The target is the ribosomal processing cysteine protease Prp from Clostridium.

Target sequence: MIEAIFKKKNENIVSFKIEGHAGFDEYNKDIVCSAVSAISQTTLIGILEVLNIHAEYRIVDGFLSLSIEEKTMEDIKSCQVLLHTMLLGLRSMEQGYRDYINVREEEV

Starting binder sequence: SEYKRKVSIFGANHISELKKLMAKHKFSPDTKKLQNELLGVLAALRDEVDGMTRETILALLWKVMELVFKIFLSAYEAQEEAKRASQ

All structures and binding effects here are computed predictions that would need confirming by experiment.

## Design 1: L73N and Y76H

On binder helix 3, L73 has no steady target contact, while Y76 rests against target G96 and Y97. The pair is evaluated for its effect on binding, and the predicted call is favorable, so this design becomes the incumbent.

H76 stays against target Y97 and hydrogen-bonds to it, N73 grazes target S92, and binder F69 gains contact with target G89. Smaller polar side chains may suit this edge of the site, though neither substitution can be credited alone.

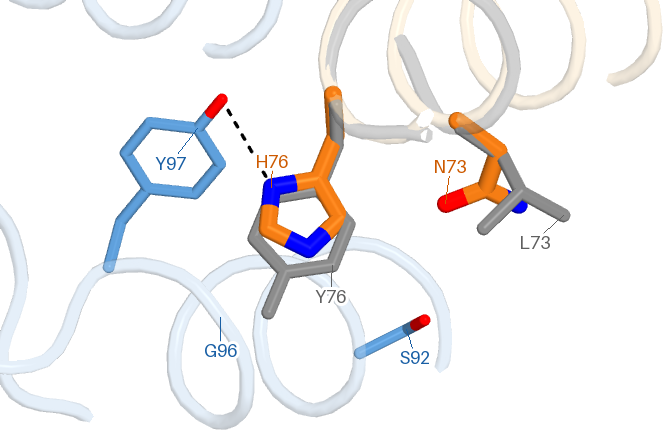
Y76H and L73N near target S92, G96 and Y97, with old side chains gray, new ones orange and target residues blue. Only one of the repeated predictions is pictured each time, with dashes for its possible hydrogen bonds; some don't hold up in repeat predictions, and the text doesn't count them.

## Design 2: L58F and W62T

Earlier on helix 3, L58 touches target V50 and L51, and W62 covers target V81 and T85. With L58F and W62T, the binder is predicted to hold the target about as firmly, and the incumbent stays.

F58 keeps the leucine's partners and also reaches target L82, while T62 has no steady contact. A gain at one position may offset a loss at the other, although contacts shift elsewhere too.

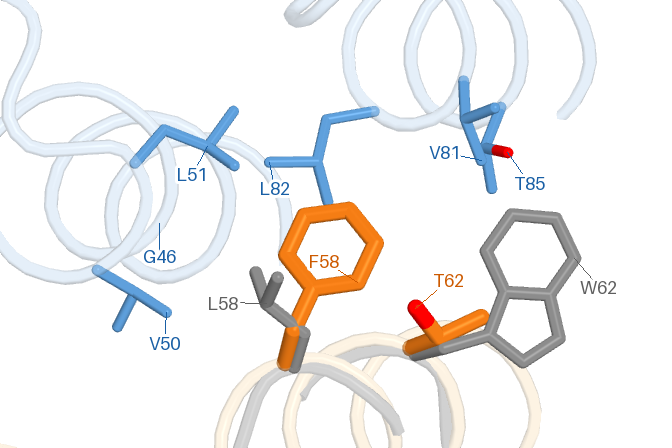
L58F and W62T with target V50, L51, V81, L82 and T85.

## Design 3: F72V

F72, on helix 3, sits against a largely hydrophobic patch formed by target I31, V32, A35, M93 and Y97. Once F72V is made, the modelled interaction is strengthened, and the substitution is carried forward.

V72 retains target I31, M93 and Y97. Binder F69 gains target I39 and leaves S92, and the hydrogen bond from binder H76 moves from target Y97 to the G96 backbone. Valine touches less of the target, but its smaller size may let the helix settle more comfortably.

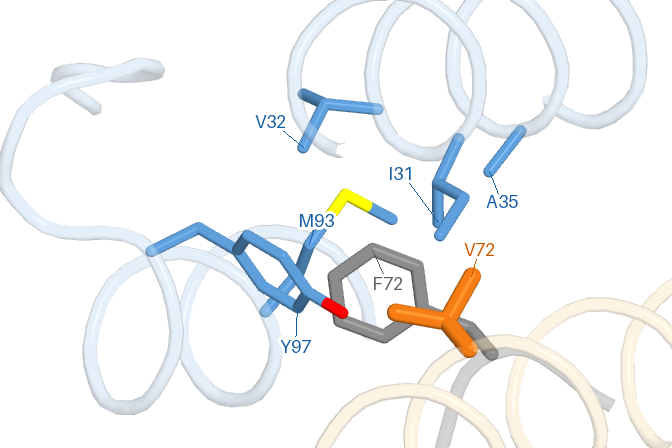
F72V among target I31, V32, A35, M93 and Y97.

## Design 4: E17D

E17, on helix 1, makes no lasting contact with the target. E17D is assessed for its effect on binding, and the computed call is neutral, so it is not kept.

D17 also stays clear of the target, while binder K24 trades its packing against target D25 for a hydrogen bond to that residue's backbone. Shortening a side chain outside the interface without altering its charge probably changes little.

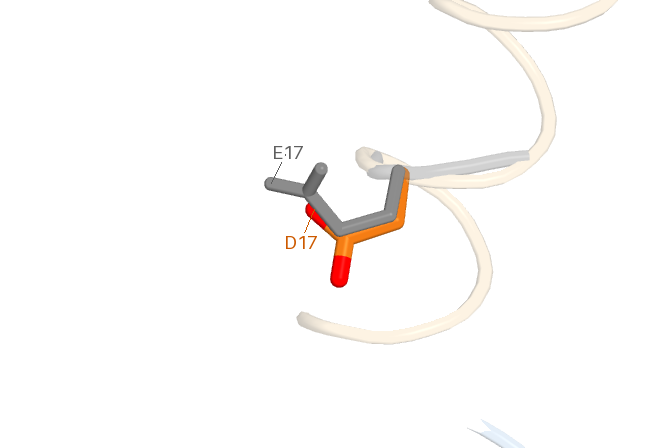
E17D, with no target residue close enough to be drawn.

## Design 5: N73T

N73, on helix 3, only brushes target S92. With N73T, the binder is expected to grip the target about as firmly, and the incumbent keeps its asparagine.

T73 has no steady target contact, and the other contacts are unchanged. The light touch on target S92 appears to contribute little.

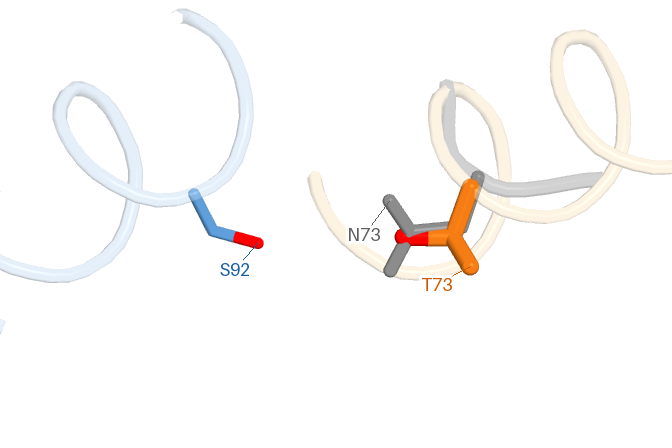
N73T beside target S92.

## Design 6: M65T and V72R

In the middle of helix 3, M65 lies against target I39, T42, T85 and M86, and further along V72 meets target I31, M93 and Y97. Once M65T and V72R are made, the predicted interaction is severely undermined. Both are dropped.

T65 only skims target I39, T42 and T85 and no longer reaches M86. R72 keeps the valine's partners and hydrogen-bonds to the side chain and backbone of target S92. Threonine probably leaves a central space underfilled, and arginine brings a charge to a hydrophobic patch. Either or both could account for the loss.

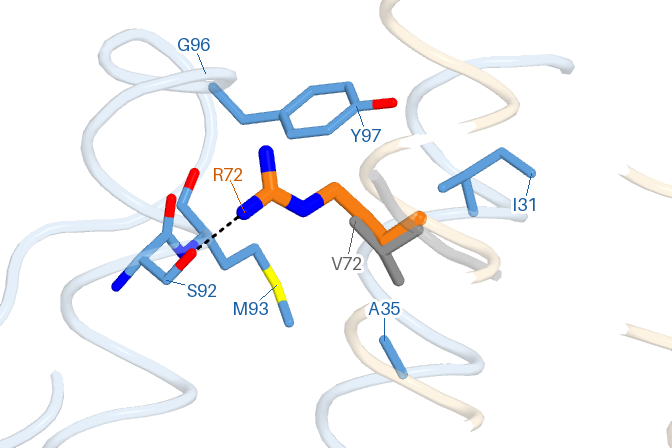
V72R with target I31, A35, S92, M93, G96 and Y97.

## Design 7: W62F and F69A

On helix 3 of the incumbent, W62 contacts target V81 and L82, and F69 contacts target I39, G89 and M93. The two substitutions are evaluated together, and the prediction for binding is favorable. This design is the new incumbent.

F62 lies against target V81, L82 and T85, while A69 just grazes target G89. Further away, binder K24 gains a salt bridge with target E26. Less bulk along helix 3 may let the whole binder seat better, but the two contributions cannot be separated.

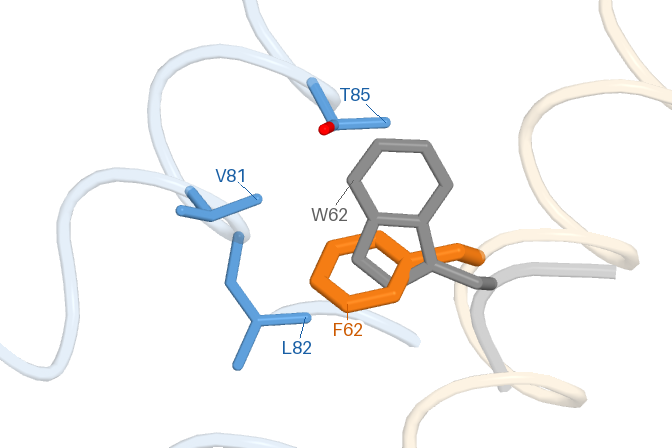
W62F against target V81, L82 and T85.

## Design 8: H76S

H76, late in helix 3, touches target G96 and Y97, with a hydrogen bond to the G96 backbone and another from its own backbone to Y97. With H76S, the modelled binder holds the target about as firmly, so the incumbent stands.

S76 loses target G96 but keeps both the contact and the backbone bond with Y97. The histidine side chain's hydrogen bond therefore seems dispensable.

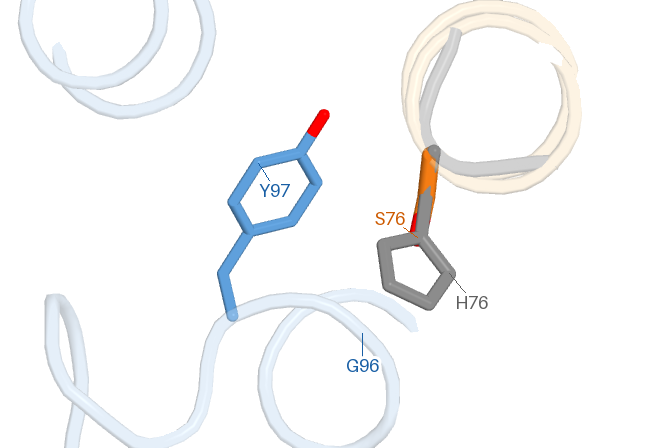
H76S next to target G96 and Y97.

## Design 9: V7I and V68L

V7 on helix 1 touches target I45, and V68 on helix 3 sits against target A35, A38 and I39. Once V7I and V68L are made, the computed interaction remains much as in the incumbent, and neither is adopted.

I7 still meets target I45, while L68 keeps target A38 and I39 but leaves A35. Elsewhere the binder gains contacts with target L82 and I31 and loses some with V50 and L51. The larger aliphatic side chains seem to redistribute packing without improving it.

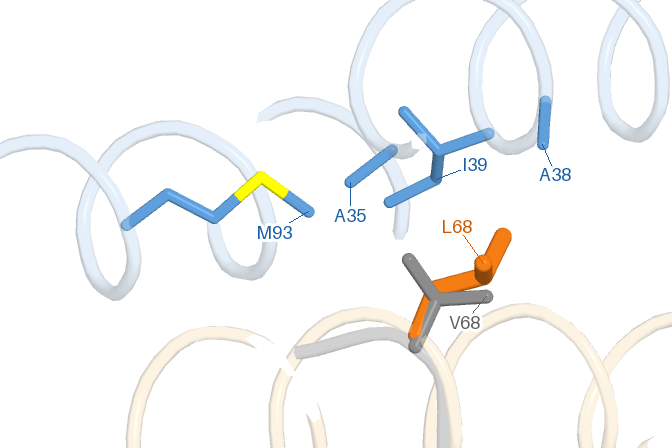
V68L with target A35, A38, I39 and M93.

## Design 10: H25Y

H25, in the loop after helix 1, lies along target E26, Y27 and D30 and hydrogen-bonds to D30. H25Y is evaluated for its effect on binding, and the predicted call is neutral. The histidine stays.

Y25 preserves the contacts with target Y27 and D30, including the hydrogen bond, but both it and binder K24 lose target E26. Either ring can evidently serve as a donor here, and the K24 salt bridge to E26 appears not to be essential.

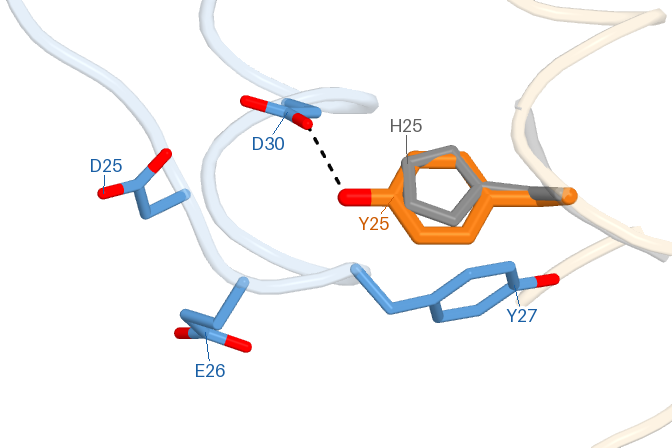
H25Y near target D25, E26, Y27 and D30.

## Design 11: H76F

H76 on helix 3 rests against target G96 and Y97, and its ring hydrogen-bonds to the G96 backbone. With H76F, the binder's predicted hold on the target is about as firm, and the incumbent is unchanged.

F76 touches both residues and keeps the backbone bond to target Y97, but its ring cannot bond to G96. Histidine, serine and phenylalanine fare alike, which suggests that this position places few demands on the side chain.

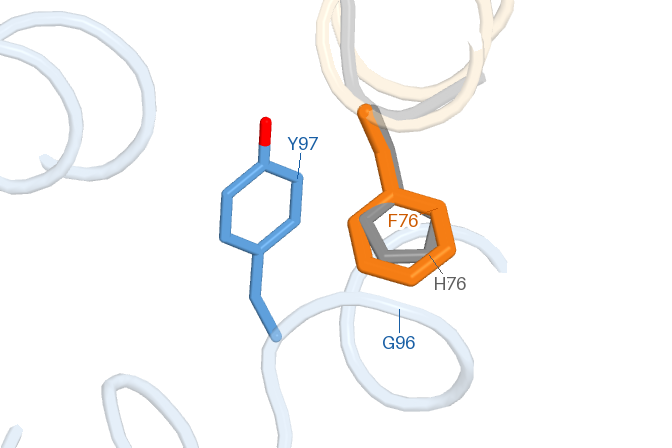
H76F beside target G96 and Y97.

## Design 12: F27L and F62D

Binder F27, in the loop, contacts target Y27 and I31, while F62 on helix 3 covers target V81, L82 and T85. Once F27L and F62D are made, the interaction is predicted to be roughly preserved. Neither is carried forward.

L27 keeps only target Y27, and D62 makes just glancing contact with the phenylalanine's partners. Binder M65 gains target L82 and binder A69 settles against target G89, which may compensate. Tolerance of a charge suggests that position 62 is partly exposed to solvent.

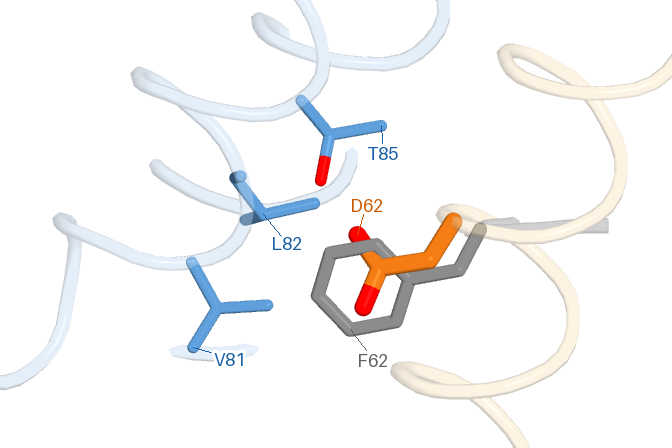
F62D with target V81, L82 and T85.

## Design 13: F27Y and V64H

The binder's loop residue F27 leans on target Y27 and I31, and V64 on helix 3 lightly touches target T42. The pair is assessed for its effect on binding, and the computed verdict is neutral, leaving the incumbent in place.

The new tyrosine keeps target Y27 but loses I31, while H64 hydrogen-bonds to target T42. That bond may do little more than repay the cost of removing water from the polar groups, or it may offset the lost contact.

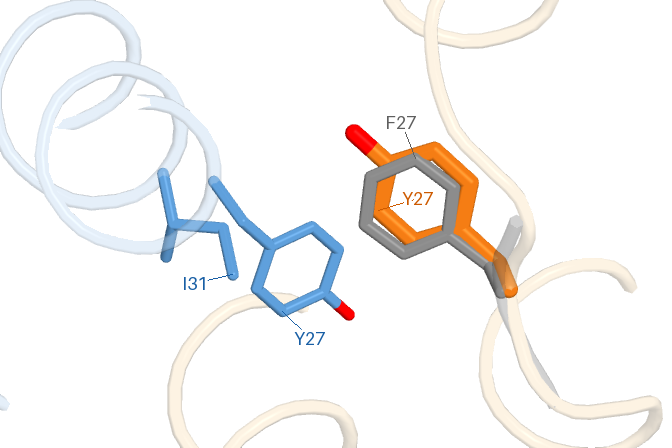
Binder substitution F27Y beside target Y27 and I31.

## Design 14: V7I and H14L

On helix 1, V7 meets target I45, and H14 meets target A38 and Q41. With V7I and H14L, the binder is expected to hold the target much as before, and the incumbent is retained.

I7 stays on target I45, and L14 keeps only target A38. As in design 9, which shares V7I, binder L58 moves from target L51 to L82, and binder Y3 and I57 lose target V50. The isoleucine may drive this rearrangement, with no evident net benefit.

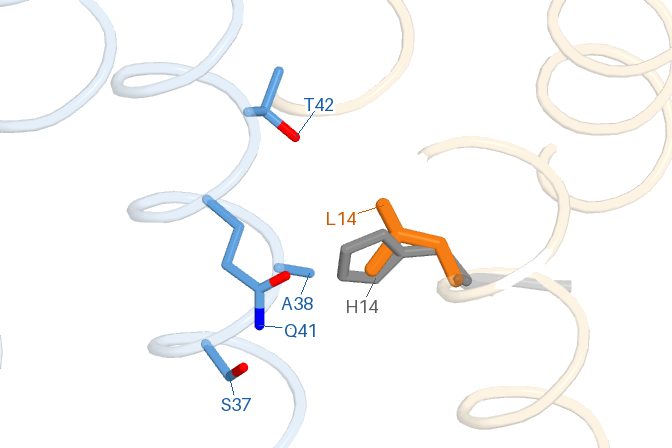
H14L near target S37, A38, Q41 and T42.

## Design 15: F62S

F62 on helix 3 spreads its ring over target V81, L82 and T85. Once F62S is made, the modelled interaction stays about level with that of the incumbent, which keeps F62.

S62 only brushes those residues, while binder M65 again picks up target L82 and binder A69 closes on target G89. Together with design 12, this suggests that neighbors can make up for a small side chain at position 62.

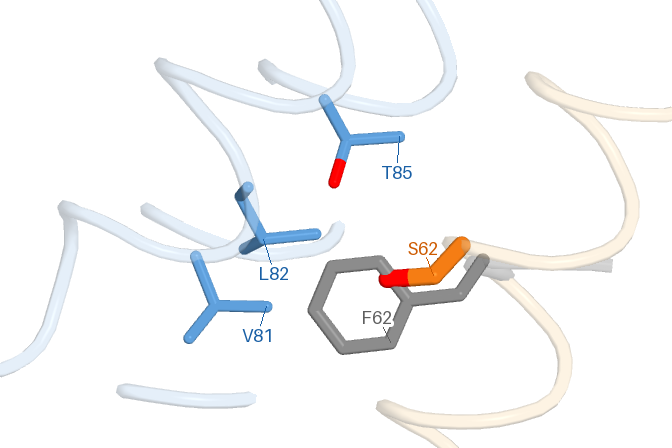
F62S facing target V81, L82 and T85.

## Design 16: K6R and Q35M

K6 on helix 1 forms a salt bridge with target E49, whereas Q35 on helix 2 has no steady target contact. The substitutions are evaluated for their effect on binding, and the prediction is neutral, so neither is kept.

R6 maintains the salt bridge, M35 stays off the target, and binder V7 loses target I45. Lysine and arginine probably serve equally well because both offer the glutamate a positive charge.

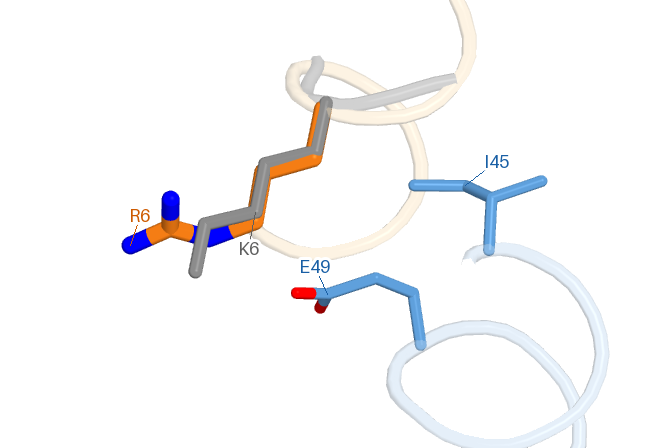
K6R with target I45 and E49.

## The overall best design

Design 7 is the best overall. It carries W62F, F69A, F72V, L73N and Y76H, has a confidently modelled interface, and is predicted to bind far better than the start.

Final binder sequence: SEYKRKVSIFGANHISELKKLMAKHKFSPDTKKLQNELLGVLAALRDEVDGMTRETILALLFKVMELVAKIVNSAHEAQEEAKRASQ

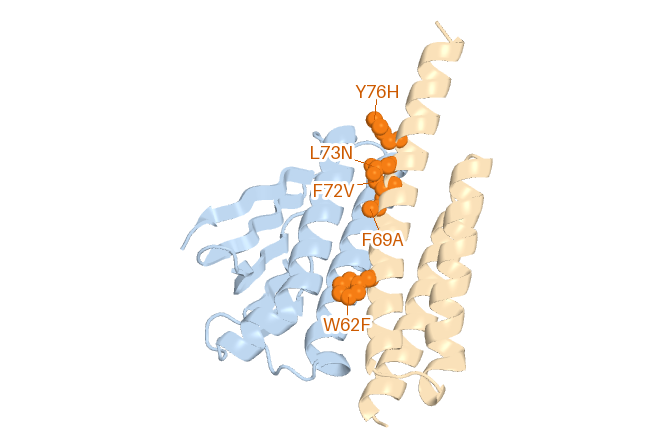
The final complex, with the target pale blue, the binder pale orange and the side chains that differ from the start as orange spheres.

## What the target wants from a binder

The predictions favor a hydrophobic face of moderate bulk on helix 3. At its center, the long, flexible M65 reaches target I39, T42, T85 and M86, flanked by binder L61 and V68. A compact valine at 72 suits target I31, M93 and Y97 better than phenylalanine, the only gain isolated by a single substitution. Binder I57 and L58 cover target V50, and binder F10 spans target Q41, T42 and I45, although F10, I57 and L61 are never varied.

Around this core, the models place a positive side chain at 6 against target E49, K24 against target E26 and D30, and a hydrogen-bond donor at 25 against target D30. Binder positions 27, 62, 73 and 76 accept some variety, and an added hydrogen bond does not reliably help. The predictions disfavor keeping the bulky W62 and F69 together and, most strongly, combining a short polar residue at 65 with arginine at 72.